Side-chain problems at an antibody interface

A lone lysine among glutamates and aspartates marks a mostly helical site on the target, phosphoribosyl-ATP pyrophosphatase from Bacillus cereus. The binder is an antibody Fv. Every structure and every shift in binding described here comes from computation, not measurement.

Target sequence: MENTFKLLFETIEERKRNPLPESYTNYLFSKGEDKILKKIGEECTEVIIASKNNDKEELVKEMVDVLYHCFVLLAEKNIPLEDIMEEVTERNGKLSRVGDRREIDTL

Starting design: VH: EVQLVQSGAEVKKPGESLKISCKGSGYIFTYSSIGWVRQMPGKGLEWMGIIYLLFDSTRYSPSFQGQVTISADKSITTAYLQWSSLKASDTAMYYCARYGGIFMPDVLHWGQGTLVTVSS VL: DIVMTQTPLSSPVTLGQPASISCRSSQSLREHMGMIGLYWLQQRPGQPPRLLIYEASNRFSGVPDRFSGSGAGTDFTLKISRVEAEDVGVYYCMQDDRKPYTFGGGTKVEIK

Structure prediction before any mutation:
């Protein structure tokens, strides 16, 4: 599972280093940050719609679209995926401590 | 460079089991998926199902659910299509196809086909 | 299931003349990450299918530039600008937007 998202991000970075003329990823890089940000908002709206429609297959596709465009933003701004993983790891420890504190408080 | 090599033609009788193979080379096998397609004599193409090798998950066309089993052996980069009990109506050409994922420019590559003949 | 309807069923063409093949889906094929799940395949007599066009309009590596794809939504077209003898075969559209994946019924291109 971790390897799949890493592969997605590596593919996006490869498109930045070695552009392909007909690539949507390269189209996004050519339009720049504001276009990428607009796409994130649009895809988030589609996630909401798919969820409200109870369309599981479309919800999965739209969620992937959101994640994809977020990764394009990271690559556009030269933020490595490792920075995201480190932040997630840091917060996981904090959530653990909050959960532990609640249990301790009731004891 | 990507190659999908299928097992040879089969002549079988109704009620017999069969397992045909599709060996991939020239790419990282587990980062793609293998689909199976049936072509009945003189007819068009029918998607049977797909195996996602990274997750070991399968999805079948409703027309083929419960009729066949799709599986793989990652250690030898091989996908399989299997029947527990063949019918005469299973006589067809069977293709495997590599579906390289939406993030790679490498899209559908096809095996050479395996002819399965089922007759009394 | 998305039904893919191809027209014509048969396209006899004089050598060197254009051919145009239409594919219509029963529902719109949605764009995901700038990609539309619409493909064109060629099956020459006695051969496996091979990929010609992916994402509705992109030629696969090694496909001659006389082949072009276009379309969006529900209406897609494959054009062969100047048909050659080697172009004889059956052409299929295919969608992978929703499972089960489905093919058009095929269009037979032949030299008259």
């Amino acid at each position: 599972m971790e390897n799949t998202f890493k592969l997605l991000f590596e593919t996006i970075e490869e498109r930045k280093r070695n552009p392909l003329p007909e690539s949507y990823t390269n189209y996004l890089f050519s339009k720049g940050e504001d276009k990428i940000l607009k796409k994130i908002g649009e895809e988030c709206t589609e996630v909401i719609i798919a969820s409200k429609n109870n369309d599981k297959e479309e919800l999965v596709k739209e969620m992937v679209d959101v994640l994809y465009h977020c990764f394009v933003l990271l690559a556009e701004k030269n933020i490595p995926l490792e920075d995201i993983m480190e932040e997630v790891t840091e917060r996981n420890g904090k959530l653990s401590r909050v959960g532990d504190r609640r249990e301790i408080d009731t004891l | 460079e990507v190659q999908l090599v299928q097992s040879g033609a089969e002549v079988k009788k109704p009620g017999e089991s069969l397992k045909i193979s599709c060996k991939g080379s020239g790419y990282i096998f587990t980062y793609s998926s293998i689909g199976w397609v049936r072509q009945m004599p003189g007819k068009g193409l029918e998607w049977m199902g797909i195996i996602y090798l990274l997750f070991d998950s399968t999805r079948y066309s409703p027309s083929f659910q419960g009729q066949v089993t799709i599986s793989a052996d990652k250690s030898i980069t091989t996908a399989y299509l299997q029947w527990s009990s063949l019918k005469a109506s299973d006589t067809a050409m069977y293709y495997c196809a590599r579906y390289g994922g939406i993030f790679m420019p490498d899209v559908l590559h096809w095996g050479q086909g395996t002819l399965v003949t089922v007759s009394s | 299931d998305i039904v893919m309807t191809q027209t014509p069923l048969s396209s006899p063409v004089t050598l060197g003349q254009p051919a145009s093949i239409s594919c219509r889906s029963s529902q719109s094929l949605r764009e995901h990450m700038g990609m539309i799940g619409l493909y064109w395949l060629q099956q020459r007599p006695g051969q496996p299918p091979r990929l010609l066009i992916y994402e509705a309009s992109n030629r696969f590596s090694g496909v001659p530039d006389r082949f072009s794809g276009s379309g969006a939504g529900t209406d897609f077209t494959l054009k062969i600008s100047r048909v050659e003898a080697e172009d004889v075969g059956v052409y299929y559209c295919m969608q992978d937007d929703r499972k089960p994946y489905t093919f058009g019924g095929g269009t037979k291109v032949e030299i008259k």

Numbering runs sequentially along each chain rather than following an antibody scheme. Binder residues are marked heavy or light, and all others belong to the target. At the start, the light chain meets Lys61, its acidic neighbours and Tyr68, while the heavy chain rests against Thr4, Leu7 and Leu8. Each step modifies the best design so far, called the incumbent, and is judged against it. Replacements carry forward only when they improve on it.

1. Problem: Is light R30A with light M33V likely to harm binding? Solution: Yes, the pair is predicted to be harmful. In CDR-L1, light Arg30 forms salt bridges with Glu46, Glu58 and Glu62, and light Met33 lies against Tyr68. Alanine has no charge and valine has less reach, so either could be responsible, but the variant cannot be placed reliably on the target.

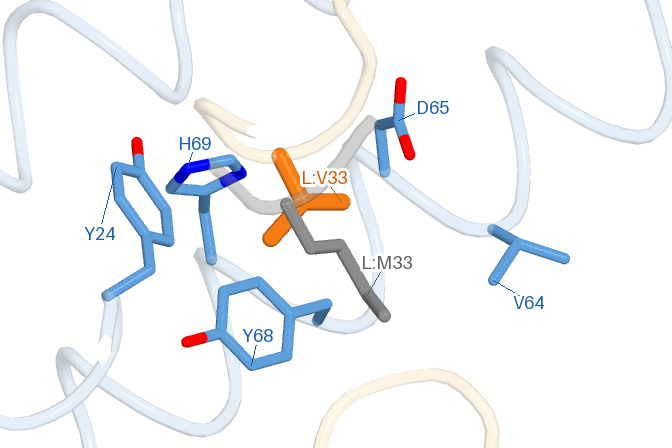
Light M33V near Asp65 and Tyr68, with the old side chain gray, the new one orange and target residues blue. The close-ups each come from a single predicted structure, whose polar contacts are dashed; the text follows the consensus of the predictions, so the two can differ.

2. Problem: Predict the effect of light N58H on complex formation. Solution: It is predicted to leave complex formation about the same. Asparagine and histidine alike only graze Glu22 from CDR-L2. Elsewhere, light Arg30 loses its Glu62 bridge and Glu58 packing, and light Asp97 nears the like-charged Glu58, without evident cost.

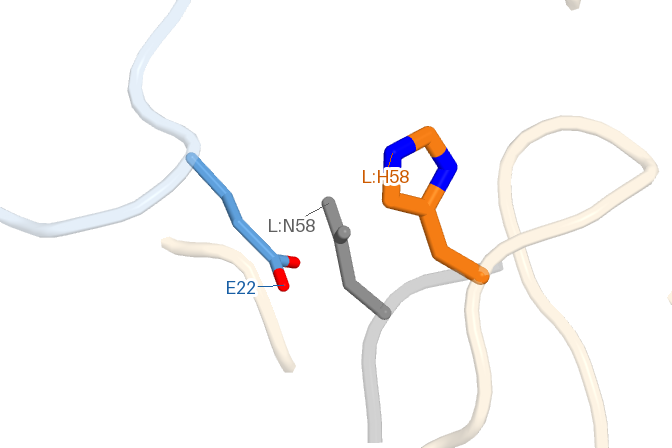
Light N58H beside Glu22.

3. Problem: Does heavy F103Q with light G34T reduce the binder's hold on the target? Solution: Yes, the predicted hold is reduced. Heavy Phe103 in CDR-H3 rests on Leu8, whereas light Gly34 scarcely reaches Tyr24. Polar glutamine may suit that leucine poorly, or threonine may strain CDR-L1. The new geometry is too uncertain to tell.

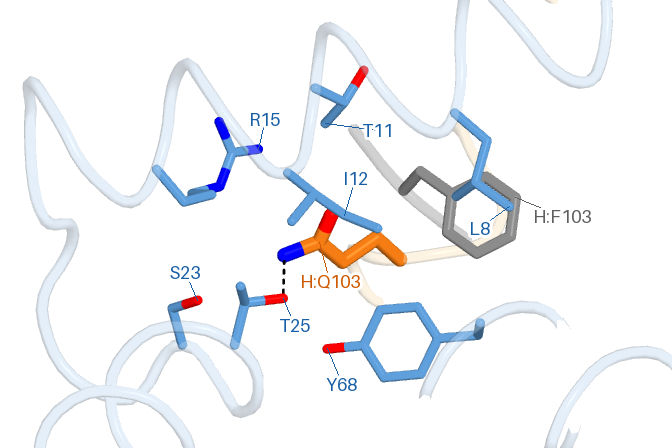
Heavy F103Q among Leu8, Thr11, Ile12 and Arg15.

4. Problem: Does light R98N cost us anything in binding? Solution: No, predicted binding holds about level, and the incumbent stays. Light Arg98 in CDR-L3 pairs with Asp55, Glu57 and Glu58, whereas asparagine hydrogen-bonds to Glu57 and Lys61. Light Arg30 also loses bridges, but new hydrogen bonds to Arg15, Glu22 and Asp65 may compensate.

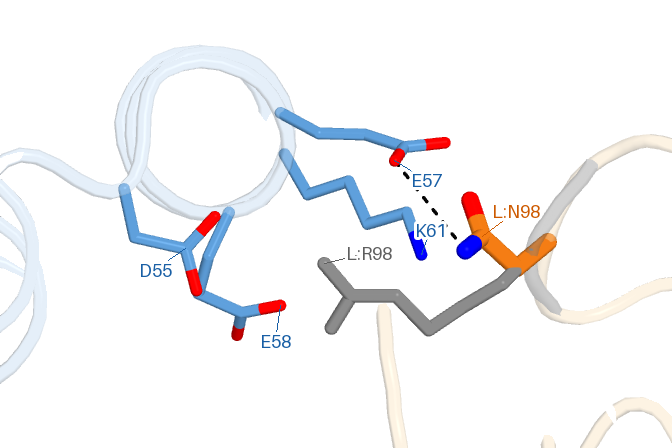
Light R98N with Asp55, Glu57, Glu58 and Lys61.

5. Problem: Are light H32N and light M33Y together likely to be harmful? Solution: Yes, binding is predicted to suffer greatly. Light His32 nestles against Lys61 and Asp65 and hydrogen-bonds to the latter. Asparagine gives up that ring, while tyrosine may crowd Tyr68. No dependable model of the complex emerges to test either idea.

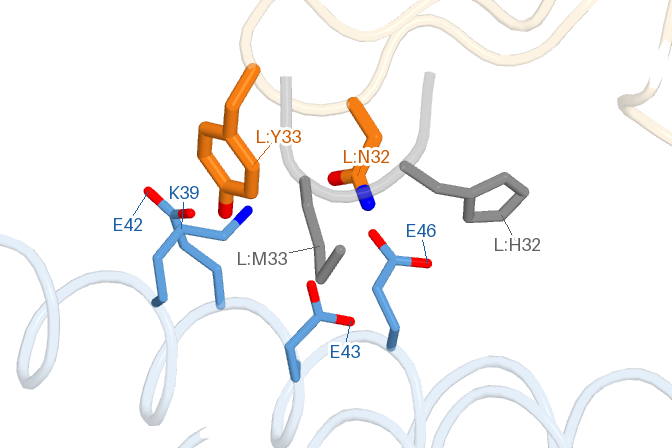
Light H32N and light M33Y near Lys39, Glu42, Glu43 and Glu46, with the old binder overlaid on the new pose.

6. Problem: Predict how light H32E with light N58H affects complex formation. Solution: It is predicted to be strongly disfavoured, with the new contacts unresolved. Light N58H alone is neutral in step 2, so suspicion falls on light H32E. A glutamate would plausibly repel Asp65, the histidine's hydrogen-bond partner.

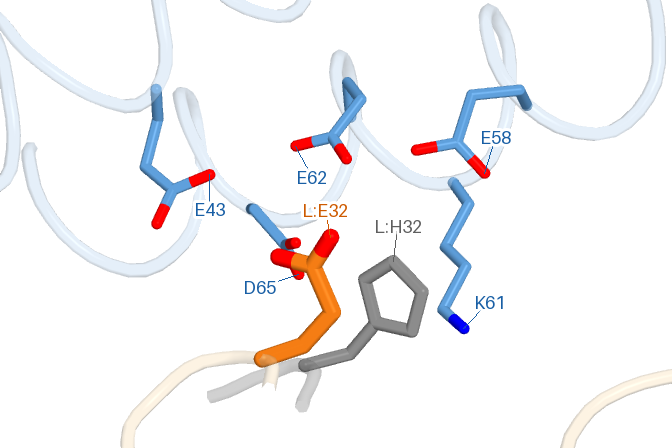
Light H32E near Lys61, Glu62 and Asp65.

7. Problem: May I ask whether light E31K with light D97H loosens the hold? Solution: Yes, the computed hold is far weaker, and no clear binding arrangement remains. Light Glu31 only brushes Asp65, but light Asp97 engages Lys61 through a salt bridge and a backbone hydrogen bond. Removing two acids and adding a lysine may upset the local charge balance, though this pair cannot apportion the blame.

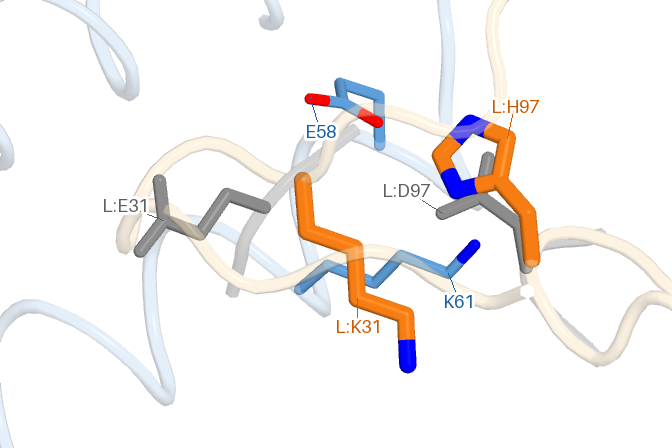
Light E31K and light D97H with Glu58 and Lys61.

8. Problem: Do light R30Y and light R98F cost us any binding? Solution: Yes, a great deal of predicted binding is lost. Between them, the two arginines pair with Glu46, Asp55, Glu57, Glu58 and Glu62. Where the aromatic rings settle is uncertain, but neither can form a salt bridge, which probably leaves this acidic patch short of partners.

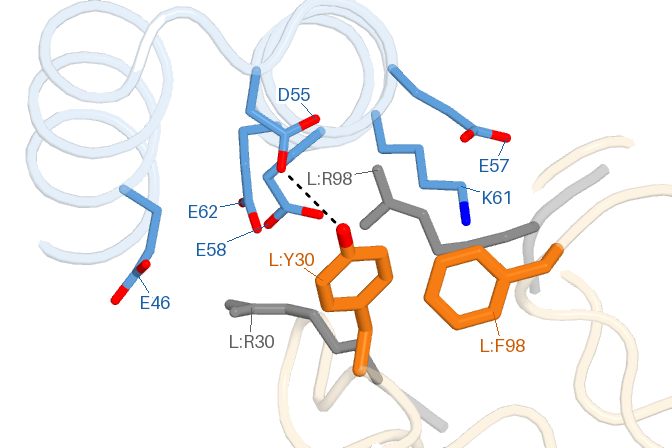
Light R30Y and light R98F with Glu46, Asp55, Glu57, Glu58 and Glu62.

9. Problem: Is light R30Y with light M33I likely to harm binding? Solution: Yes, harm is predicted, and the variant finds no convincing placement. As in step 1, a positive charge facing the glutamates disappears while a beta-branched residue replaces the flexible methionine beside Tyr68. The two effects remain entangled.

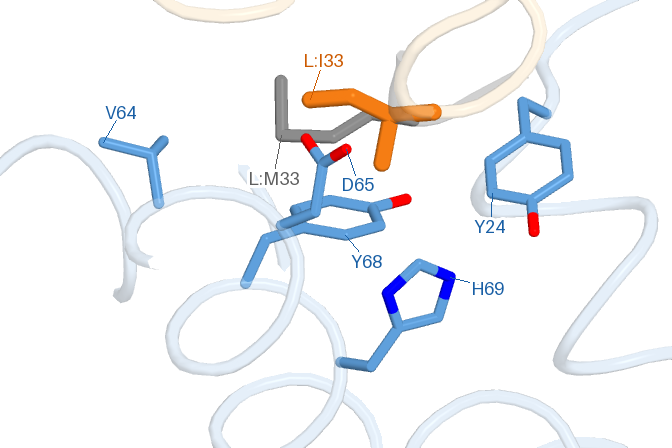
Light M33I near Tyr24, Val64, Asp65 and Tyr68.

10. Problem: Predict the effect of light D97H alone on complex formation. Solution: It is expected to be essentially unaffected. Histidine keeps the backbone hydrogen bond to Lys61 but loses the salt bridge. Heavy-chain packing on Thr4 and Leu8 lapses, while the light chain gains contacts with Glu46, Glu57 and Asp65. The bridge thus seems dispensable, and step 7 probably reflects light E31K or the combination.

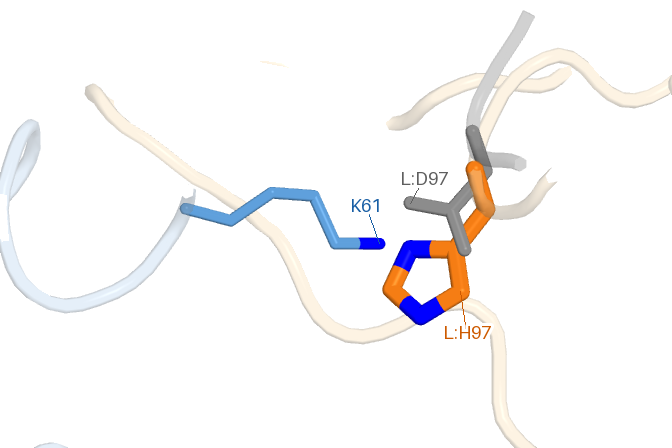
Light D97H beside Lys61.

11. Problem: Does light M33F reduce how well the binder holds on? Solution: Yes, the modelled hold is reduced. This step isolates the position facing Tyr68. Phenylalanine is hydrophobic like methionine, so its rigid bulk is the likelier difficulty, although there is no trustworthy structure to show a clash.

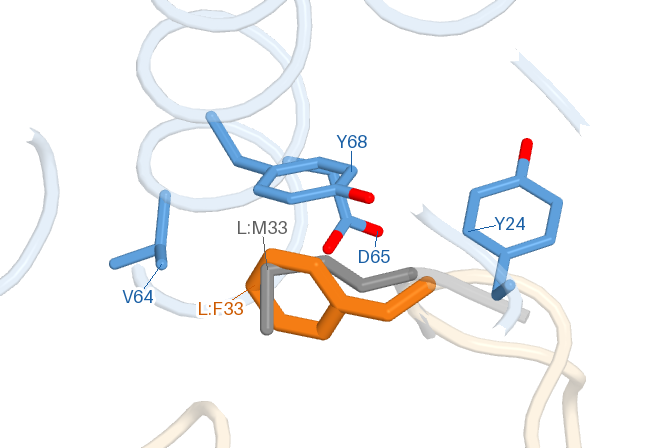
Light M33F among Tyr24, Val64, Asp65 and Tyr68.

12. Problem: Does heavy F103R with heavy P105M cost us anything? Solution: No, computed binding stays about level, so neither is kept. Arginine trades the phenylalanine's Leu8 contact for Thr11 packing and a backbone hydrogen bond to Arg15. Methionine just reaches Leu20, where proline has no steady partner. Heavy Ile102 also gains contacts with Thr11 and Arg15, perhaps offsetting losses such as the bridge from light Arg30 to Glu46.

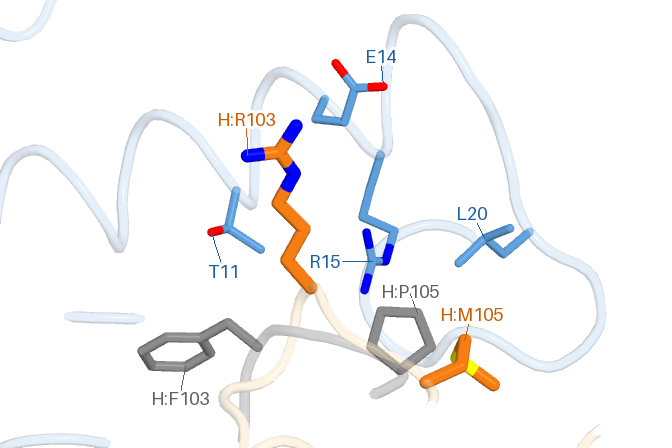
Heavy F103R and heavy P105M near Thr11, Arg15 and Leu20, with the old binder overlaid on the new pose.

13. Problem: Is light R30K with light N58K likely to be harmful? Solution: No, the pair is predicted to benefit binding, and both enter the incumbent. Light Lys30 keeps the bridges to Glu46, Glu58 and Glu62, though not the arginine's packing on Glu58. Light Lys58 turns a glancing contact into a hydrogen bond with the Glu22 backbone. Preserved charge at one position and longer reach at the other may explain the gain, but neither replacement is tested alone.

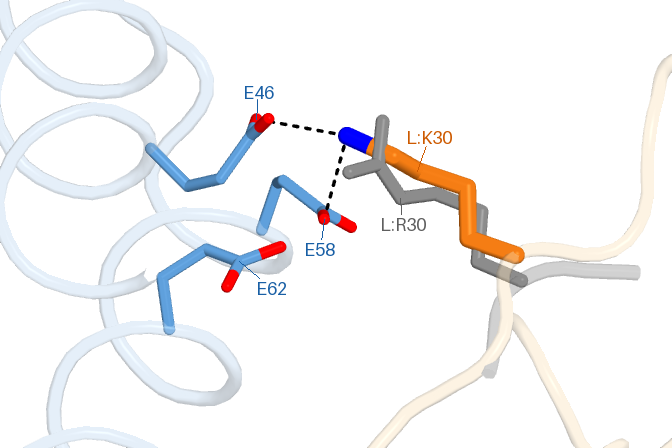
Light R30K with Glu46, Glu58 and Glu62.

14. Problem: Predict how heavy Y31Q with heavy F103L affects complex formation. Solution: It is predicted to be favoured, and both carry forward. Glutamine in CDR-H1 retains little of the tyrosine's contact with Leu7. Leucine keeps Leu8 and adds Thr11, Ile12 and Tyr68, plus a backbone hydrogen bond to Arg15, while light Met33 gains one to Asp65. The smaller hydrophobe appears to seat better between the helices, though the credit belongs to the pair.

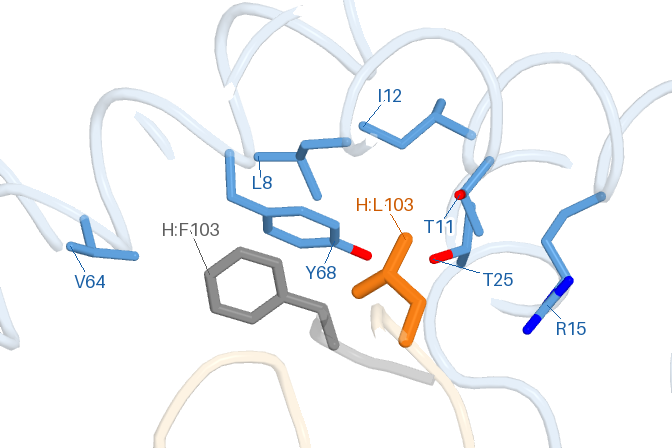
Heavy F103L among Leu8, Thr11, Ile12, Arg15 and Tyr68.

15. Problem: Might light M33L weaken the hold on the target? Solution: No, the predicted hold is about the same, and methionine stays. Leucine lies against both Tyr68 and Asp65 but lacks the backbone hydrogen bond to the latter. Alongside step 11, which uses an earlier incumbent, this suggests that an aliphatic chain fits here more readily than a ring.

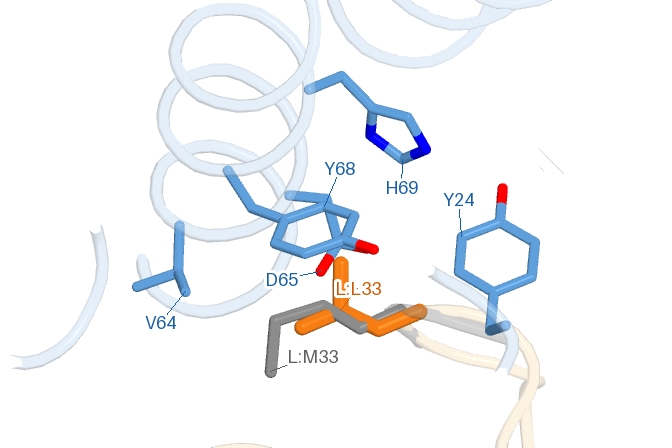
Light M33L near Val64, Asp65 and Tyr68.

16. Problem: Does heavy F55V cost us anything in binding? Solution: No, it gains predicted binding and joins the incumbent. By now this CDR-H2 phenylalanine only skims Thr4, and valine does likewise. The contacts do not explain the improvement.

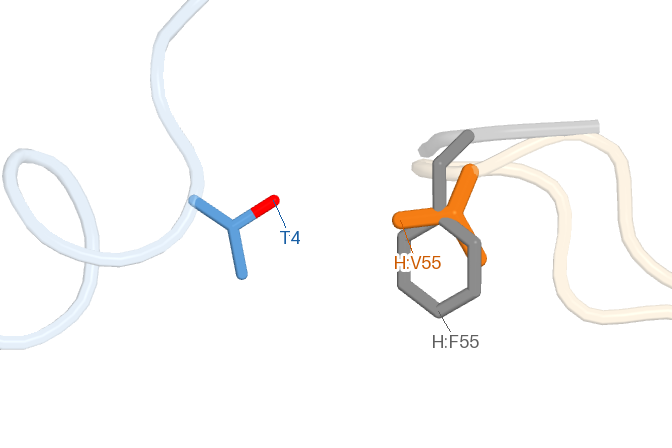
Heavy F55V beside Thr4.

17. Problem: Is heavy Q31R with heavy M104E likely to harm binding? Solution: No, the pair is predicted to be neutral and is not kept. Heavy Gln31 rests on Leu7 in the current model, as does arginine, presumably through its aliphatic stem. Glutamate, like the methionine it replaces, hardly meets Arg15, so the opposite charges yield no salt bridge.

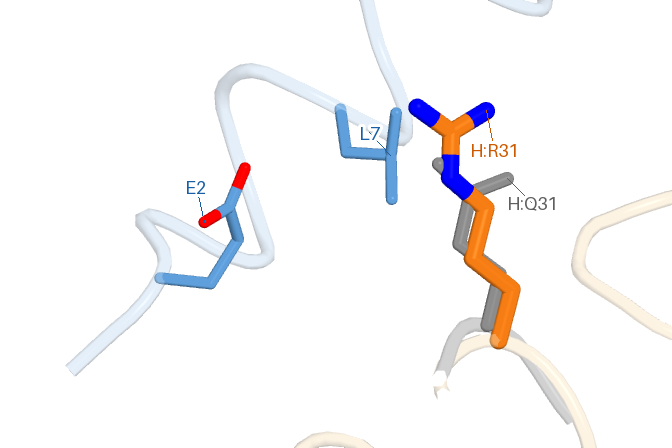
Heavy Q31R with Glu2 and Leu7.

The best design is the incumbent from step 16, carrying heavy Y31Q, F55V and F103L with light R30K and N58K. It is predicted to bind far better than the start, with moderate confidence in the modelled interface.

Final design: VH: EVQLVQSGAEVKKPGESLKISCKGSGYIFTQSSIGWVRQMPGKGLEWMGIIYLLVDSTRYSPSFQGQVTISADKSITTAYLQWSSLKASDTAMYYCARYGGILMPDVLHWGQGTLVTVSS VL: DIVMTQTPLSSPVTLGQPASISCRSSQSLKEHMGMIGLYWLQQRPGQPPRLLIYEASKRFSGVPDRFSGSGAGTDFTLKISRVEAEDVGVYYCMQDDRKPYTFGGGTKVEIK

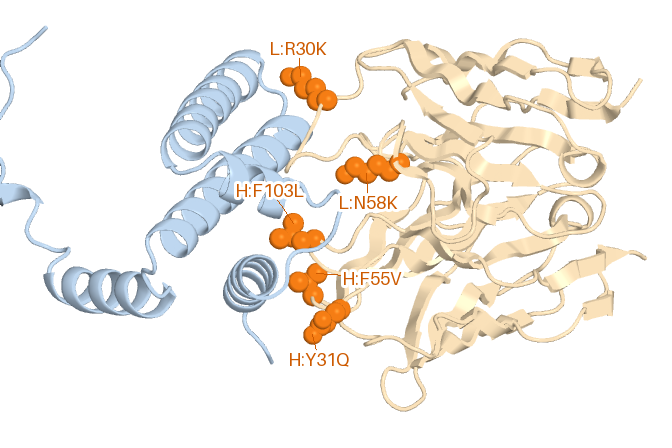
The whole final complex, with the target pale blue, the binder pale orange and side chains that differ from the start as orange spheres.

On the target's charged face, the predictions favour a positive side chain at light 30, with lysine facing Glu46 and Glu58 in the best design. They favour histidine at light 32 against Lys61 and Asp65, and methionine or leucine at light 33 against Tyr68. Light Lys58 can reach the Glu22 backbone. Light Asp97 and light Arg98 supply further salt bridges, although they individually tolerate histidine and asparagine, respectively.

On the hydrophobic face, the favoured design has leucine at heavy 103 among Leu8, Thr11, Ile12 and Tyr68, supported by heavy Leu54, heavy Ile102 and heavy Gln31 around Leu7. Valine is preferred to phenylalanine at heavy 55, for reasons that remain unclear.

The predictions argue against an aromatic ring at light 33. On the weaker evidence of paired replacements, they also discourage beta-branching there, an uncharged residue at light 30, lysine at light 31, asparagine or glutamate at light 32, and glutamine at heavy 103 combined with threonine at light 34.